User: The target is a DUF190 domain-containing protein from Bacteroidota: MLQAQIFIDKDEVFGTQPLYEFIIQFLLKQNVAGATAFRGVIGFGEHHQLKRPDSLFSFDEPPMLITFIDEDEKVTDTLTALRKRVSSGFIVISKVDRFNM
The starting nanobody, numbered sequentially along its chain, is: QVQLVESVGGLVQPGDSLRLSCAASGPTSDVRAIAWFRQVPGKEREFVSHINRRGNTFYADSVEGRFTISRDSAKRTVYLQMNTLAPEDTAAYYCAAITLREIYDNRYELDYSWGQGTLVTVSS

Predicted complex (target, then binder):
């Protein structure tokens, strides 16, 4: 099995909606087994600038993490299809085993 | 690294058919899919079709119903049957191996290994 992890900025948009909502809807339409979006509390990217919500002005939002797990070909096919629509974000894949007890 | 060799393309007339082949050599254990892309000069490469290791097939809307991707595993070759060709199908066609490349311990990304490309011209 493979696990996909998709890191995007919370404030990114796709058309008129947040990019993270588009990606979740896209994954649902692709019939992946499940997907979850996590809001980052604090983090930094390749510019090494710390991102966290500001109590007065929250314009520098931490990244969102969207993750899903499925069969190898399902994950790779789904990510290939996603990249035809969305070029932004950082995507990594891990090999995982289902704990089957 | 996997190596890909496309067949010779050609010059055809509208409505004609053409079959391209993509022969794979070298290590294929990390290859997840073989795909066809095409590129018109001055534009970005456009996805055409792919076939995964299970034999499931996928097509761009612009070619669905006209193009068929298939695989001969014994010959390690993927084919693109192009029917009902039109002038808008004129492009350089590339096959690509979609591979799972390790970037560090148990972290991977999808990577593309490209063939040299072959020209398909549909006269206007």

Advisor: All structures and binding effects here are predictions, not measurements.

User: The first candidate is R107G+L110F, in the nanobody's CDR3. R107 grazes target I93 and S94, while L110 rests on target T76 and I93. Does this tighten or loosen the modelled complex?

Advisor: It loosens it greatly, leaving no reliable pose. Phenylalanine may be too bulky, or glycine may make the loop too flexible. The starting design remains the current lead.

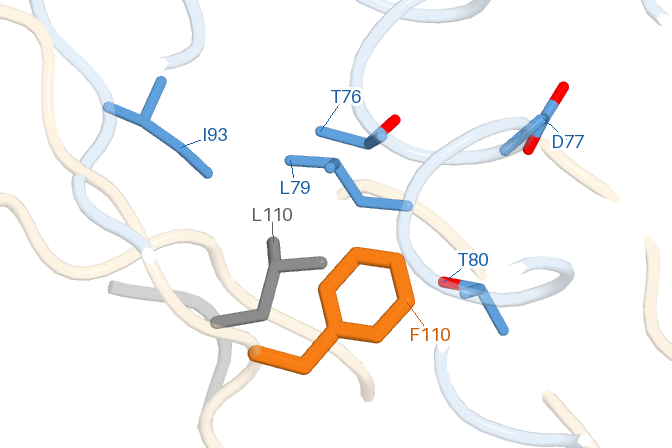
L110F, overlaid on the earlier pose near target T76 and I93, with the old side chain gray, the new one orange and target residues blue. In every panel, a dashed line is a polar contact in that particular model; the description keeps to bonds found in a majority of the models.

User: In CDR2, R54 forms a salt bridge with target E71 and leans on E73. In CDR3, E109 brushes target I91. What's the binding outcome of R54Y+E109T?

Advisor: A large predicted reduction. With no dependable pose and both replacements made together, the cause is unclear.

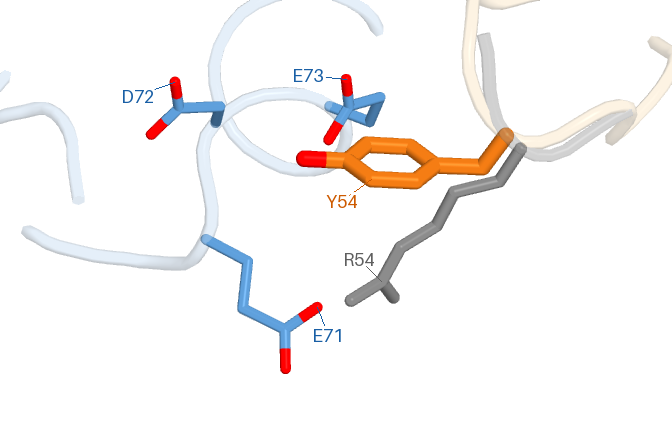
R54Y, overlaid on the earlier pose beside target E71, D72 and E73.

User: R54D+I98L changes that same arginine, plus a CDR3 residue that skims target T80. Does it retain less affinity than the current lead?

Advisor: No, it is predicted to hold more and becomes the current lead. L98 still skims T80, and D54 lies against the like-charged target E73. Binder R32 gains a salt bridge to E73, while binder H50 loses its hydrogen bond to target D77. These mixed changes don't readily explain the gain.

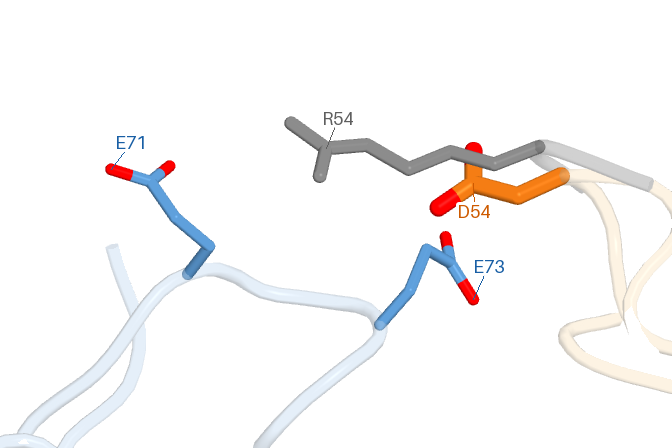
R54D beside target E71 and E73.

User: R53 in CDR2 rests on target E73, and L110 now touches target T76, L79 and I93. Does R53N+L110I cost us anything?

Advisor: Yes, much of the predicted binding is lost, with no convincing pose. Removing a positive charge near the acidic helix may hurt, as may isoleucine's branching close to the backbone.

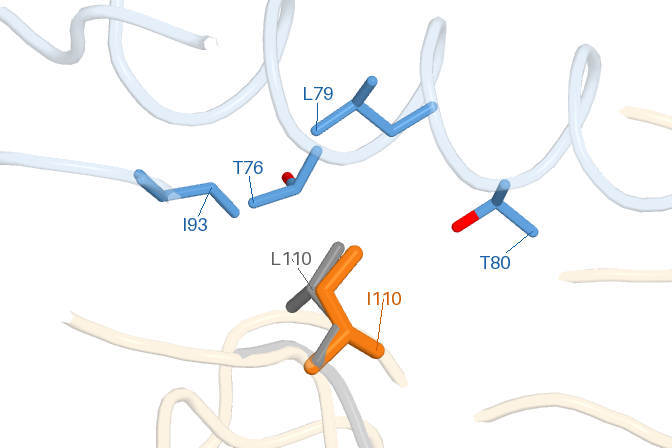
L110I among target T76, L79, T80 and I93.

User: F58 in CDR2 lies against target D77. N106 in CDR3 hydrogen-bonds to target S94 and the K95 backbone. Could you help me understand how F58K+N106V affects recognition?

Advisor: Modelled recognition suffers badly, and the pose is uncertain. Valine's side chain cannot hydrogen-bond, and lysine may pack poorly despite the acidic neighbour.

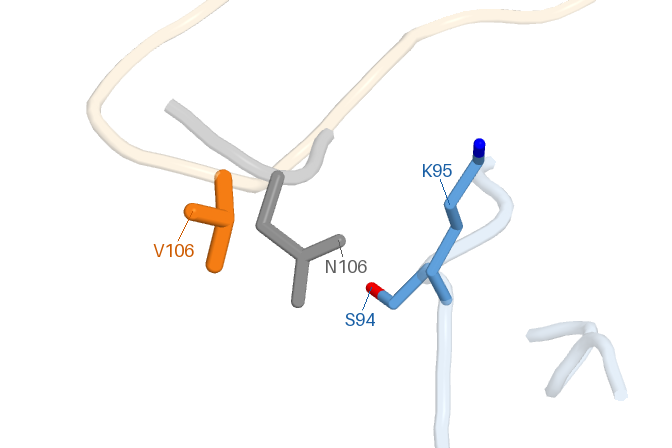
N106V beside target S94 and K95.

User: F58I+R107S replaces that ring on target D77 and an arginine now hydrogen-bonded to target S94. Should I worry about it wrecking binding?

Advisor: No, it seems to leave predicted binding alone, so the current lead stays. I58 touches target D77 and T80, while S107 only grazes target V92 and I93. Binder F47 reaches T80, H50 regains its D77 bond, and Y59 makes a backbone hydrogen bond with target K84. Neither old side chain appears essential.

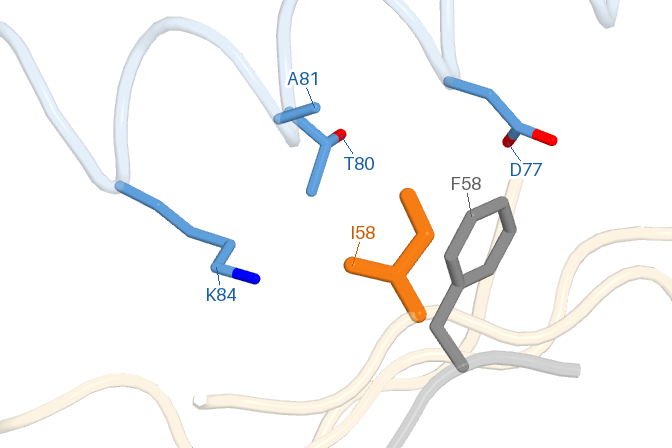
F58I near target D77, T80, A81 and K84.

User: D54 sits against target E73, and R107 bonds to target S94. In the model, does D54T+R107Y tighten or loosen the complex?

Advisor: Neither; it is about unchanged, and the pair is not kept. T54 touches E73 without the charge repulsion, and Y107 lies on target V92 and S94. Binder N106 loses its backbone bond to S94, so gains and losses may cancel.

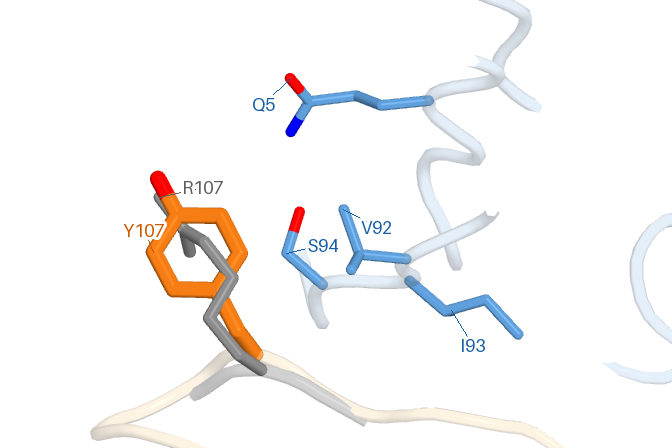
R107Y near target V92, I93 and S94.

User: R32 in CDR1 forms salt bridges with target D72 and E73 and touches T76. L110 contacts target T76, L79 and I93. What's the outcome of R32N+L110V?

Advisor: A steep drop in predicted binding, with no trustworthy pose. Asparagine lacks the charge for those bridges, and valine may be too short for the hydrophobic patch.

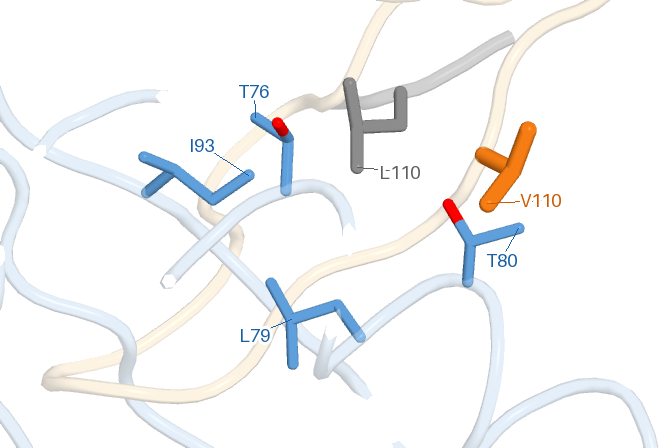
L110V, overlaid on the earlier pose near target T76, L79 and I93.

User: F58L+L110M alters the contacts with target D77 and with that same patch. Does it retain less affinity than the current lead?

Advisor: No, it holds more in the model and becomes the current lead. L58 covers target D77 and T80, and M110 keeps leucine's partners. Binder F47 reaches T80 and H50 packs against and bonds to D77, though R32 loses its bridge to target E73. The F58I candidate shows similar gains without improving, so flexible methionine may fit better, but neither replacement is tested alone.

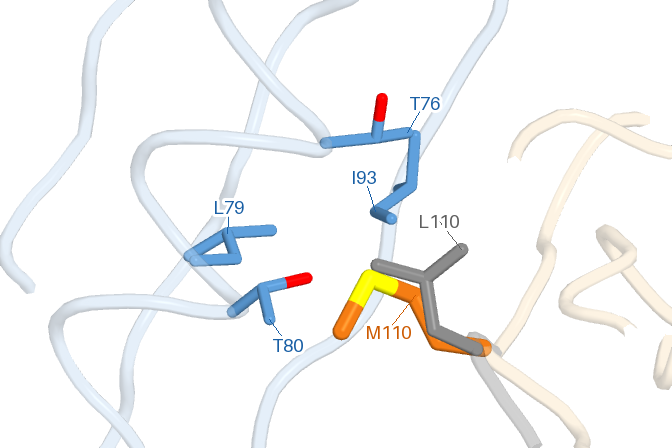
L110M among target T76, L79, T80 and I93.

User: H50 in CDR2 bonds to target D77 and lies against it and T80. N106 bonds to target S94 and K95. Does H50R+N106H cost any binding?

Advisor: Yes, the predicted loss is severe, and no pose is convincing. Both new side chains are larger and may disturb closely spaced hydrogen bonds.

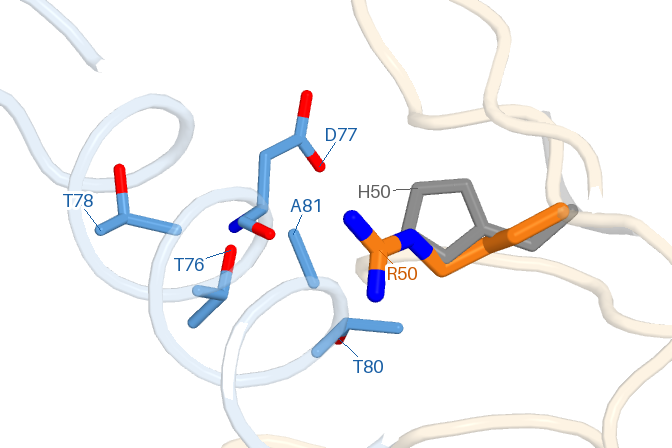
H50R, overlaid on the earlier pose near target D77 and T80.

User: D54 still touches target E73, and R107 still bonds to target S94. I wonder how D54R+R107V affects recognition.

Advisor: Predicted recognition improves, making this the current lead. The restored R54 forms salt bridges with target E71 and E73, and V107 packs against target V92, although binder N52 loses some packing on target D77. Matching charge and a strand-friendly valine could both help. Since an earlier candidate improves while losing R54, those bridges seem optional.

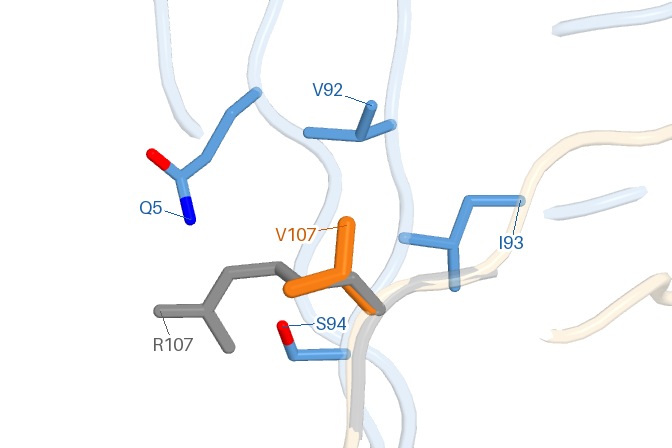
R107V near target V92, I93 and S94.

User: L100 in CDR3 rests on target L2 and I93, and N106 keeps its bonds to target S94 and K95. I'm worried L100I+N106H might wreck binding. Should I be?

Advisor: Yes, binding is predicted to worsen sharply, without a reliable pose. N106H recurs in another heavy loss, which casts suspicion on it, though isoleucine's shape may also matter.

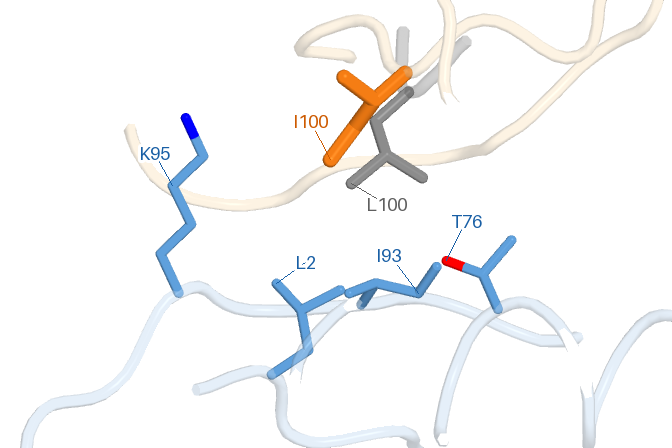
L100I near target L2, T76, I93 and K95.

User: R32 pairs with target D72 and sits near the like-charged K95, while M110 covers target T76, L79 and I93. Does R32K+M110D tighten or loosen the modelled complex?

Advisor: It loosens it drastically, and the pose is unresolved. Lysine preserves the charge, so the likelier problem is aspartate on a hydrophobic surface.

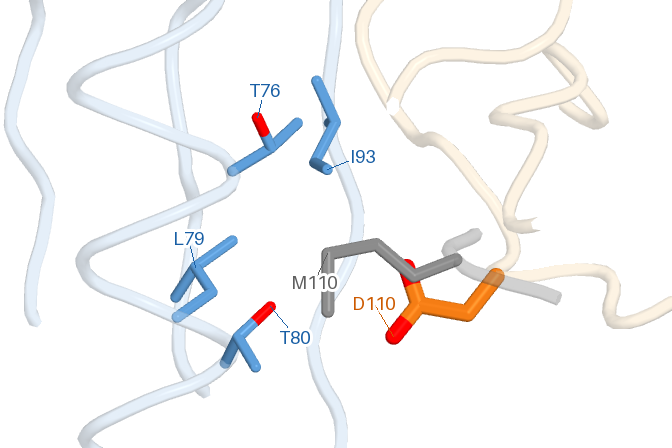
M110D, overlaid on the earlier pose near target T76, L79 and I93.

User: L58 lies on target D77 and T80, and L98 brushes target T76 and T80. What's the binding outcome of L58S+L98F?

Advisor: A major predicted reduction, with no credible pose. Serine probably gives up packing on the helix, and phenylalanine may crowd the interface.

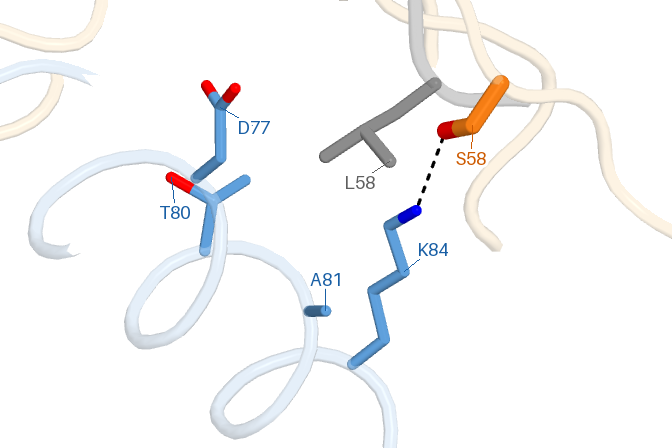
L58S near target D77, T80, A81 and K84.

User: R32 bridges to target D72. Y108 in CDR3 pairs backbone to backbone with target I93 and rests on I93 and K95. Does R32Y+Y108V retain less affinity than the current lead?

Advisor: Yes, far less in the model. Y32 touches and hydrogen-bonds to D72 but has no charge, while V108 keeps tyrosine's contacts. Binder N52 and R53 gain contacts with target D77 and E73, respectively. However, binder L100 leaves I93 and N106 loses its bonds to target S94 and K95, suggesting that CDR3 loses its grip on the strand.

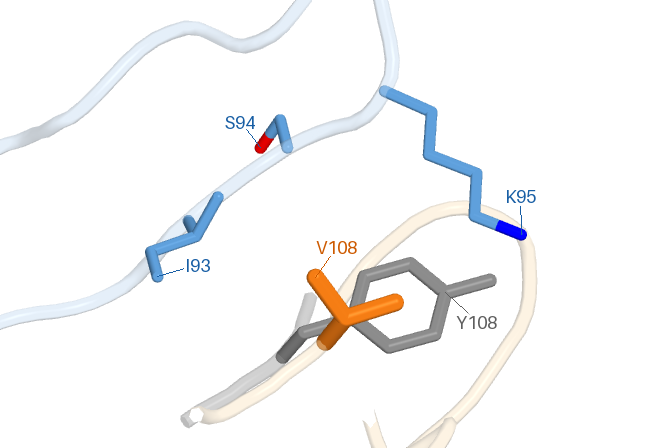
Y108V beside target I93, S94 and K95.

User: R54 bridges to target E71 and E73, and M110 sits on target T76, L79 and I93. Does R54N+M110P cost us anything?

Advisor: Yes, predicted binding falls. N54 touches E73 without salt bridges, and P110 merely grazes target I91. Since position 54 tolerates other residues, the vacated hydrophobic patch is the likelier cause.

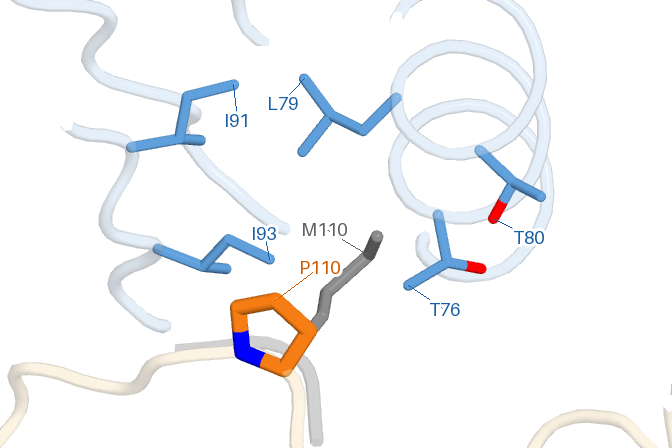
M110P near target T76, L79, I91 and I93.

User: Which design is best overall?

Advisor: The current lead, carrying F58L+I98L+R107V+L110M, with R54 restored. It has a confident modelled interface and is predicted to bind far better than the starting design.

Its sequence is: QVQLVESVGGLVQPGDSLRLSCAASGPTSDVRAIAWFRQVPGKEREFVSHINRRGNTLYADSVEGRFTISRDSAKRTVYLQMNTLAPEDTAAYYCAALTLREIYDNVYEMDYSWGQGTLVTVSS

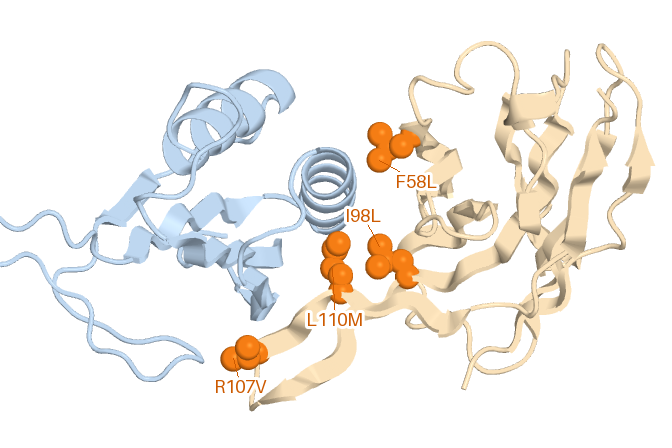
The final complex, with the target pale blue, the binder pale orange and side chains that differ from the start as orange spheres.

User: What does this target want from a binder?

Advisor: The predictions favor gripping its acidic helix and the nearby strand together, though paired replacements leave each position's share uncertain.

On the helix, they favor binder R32 against target D72, and H50 and N52 hydrogen-bonding to target D77. Binder F47 and a hydrophobic residue at 58, such as leucine, cover target T80. Arginine at 54 suits target E71 and E73, but aspartate and threonine are tolerated.

On the strand, they favor binder N106 bonding to target S94 and K95, Y108 pairing with target I93, and L100 against target L2 and I93. Position 107 accepts several side chains, with valine packing on target V92. Position 110 calls for methionine or leucine across target T76, L79 and I93.

The predictions argue against aromatic, beta-branched, acidic or proline residues at 110, lysine or serine at 58, and replacing R32 or N106.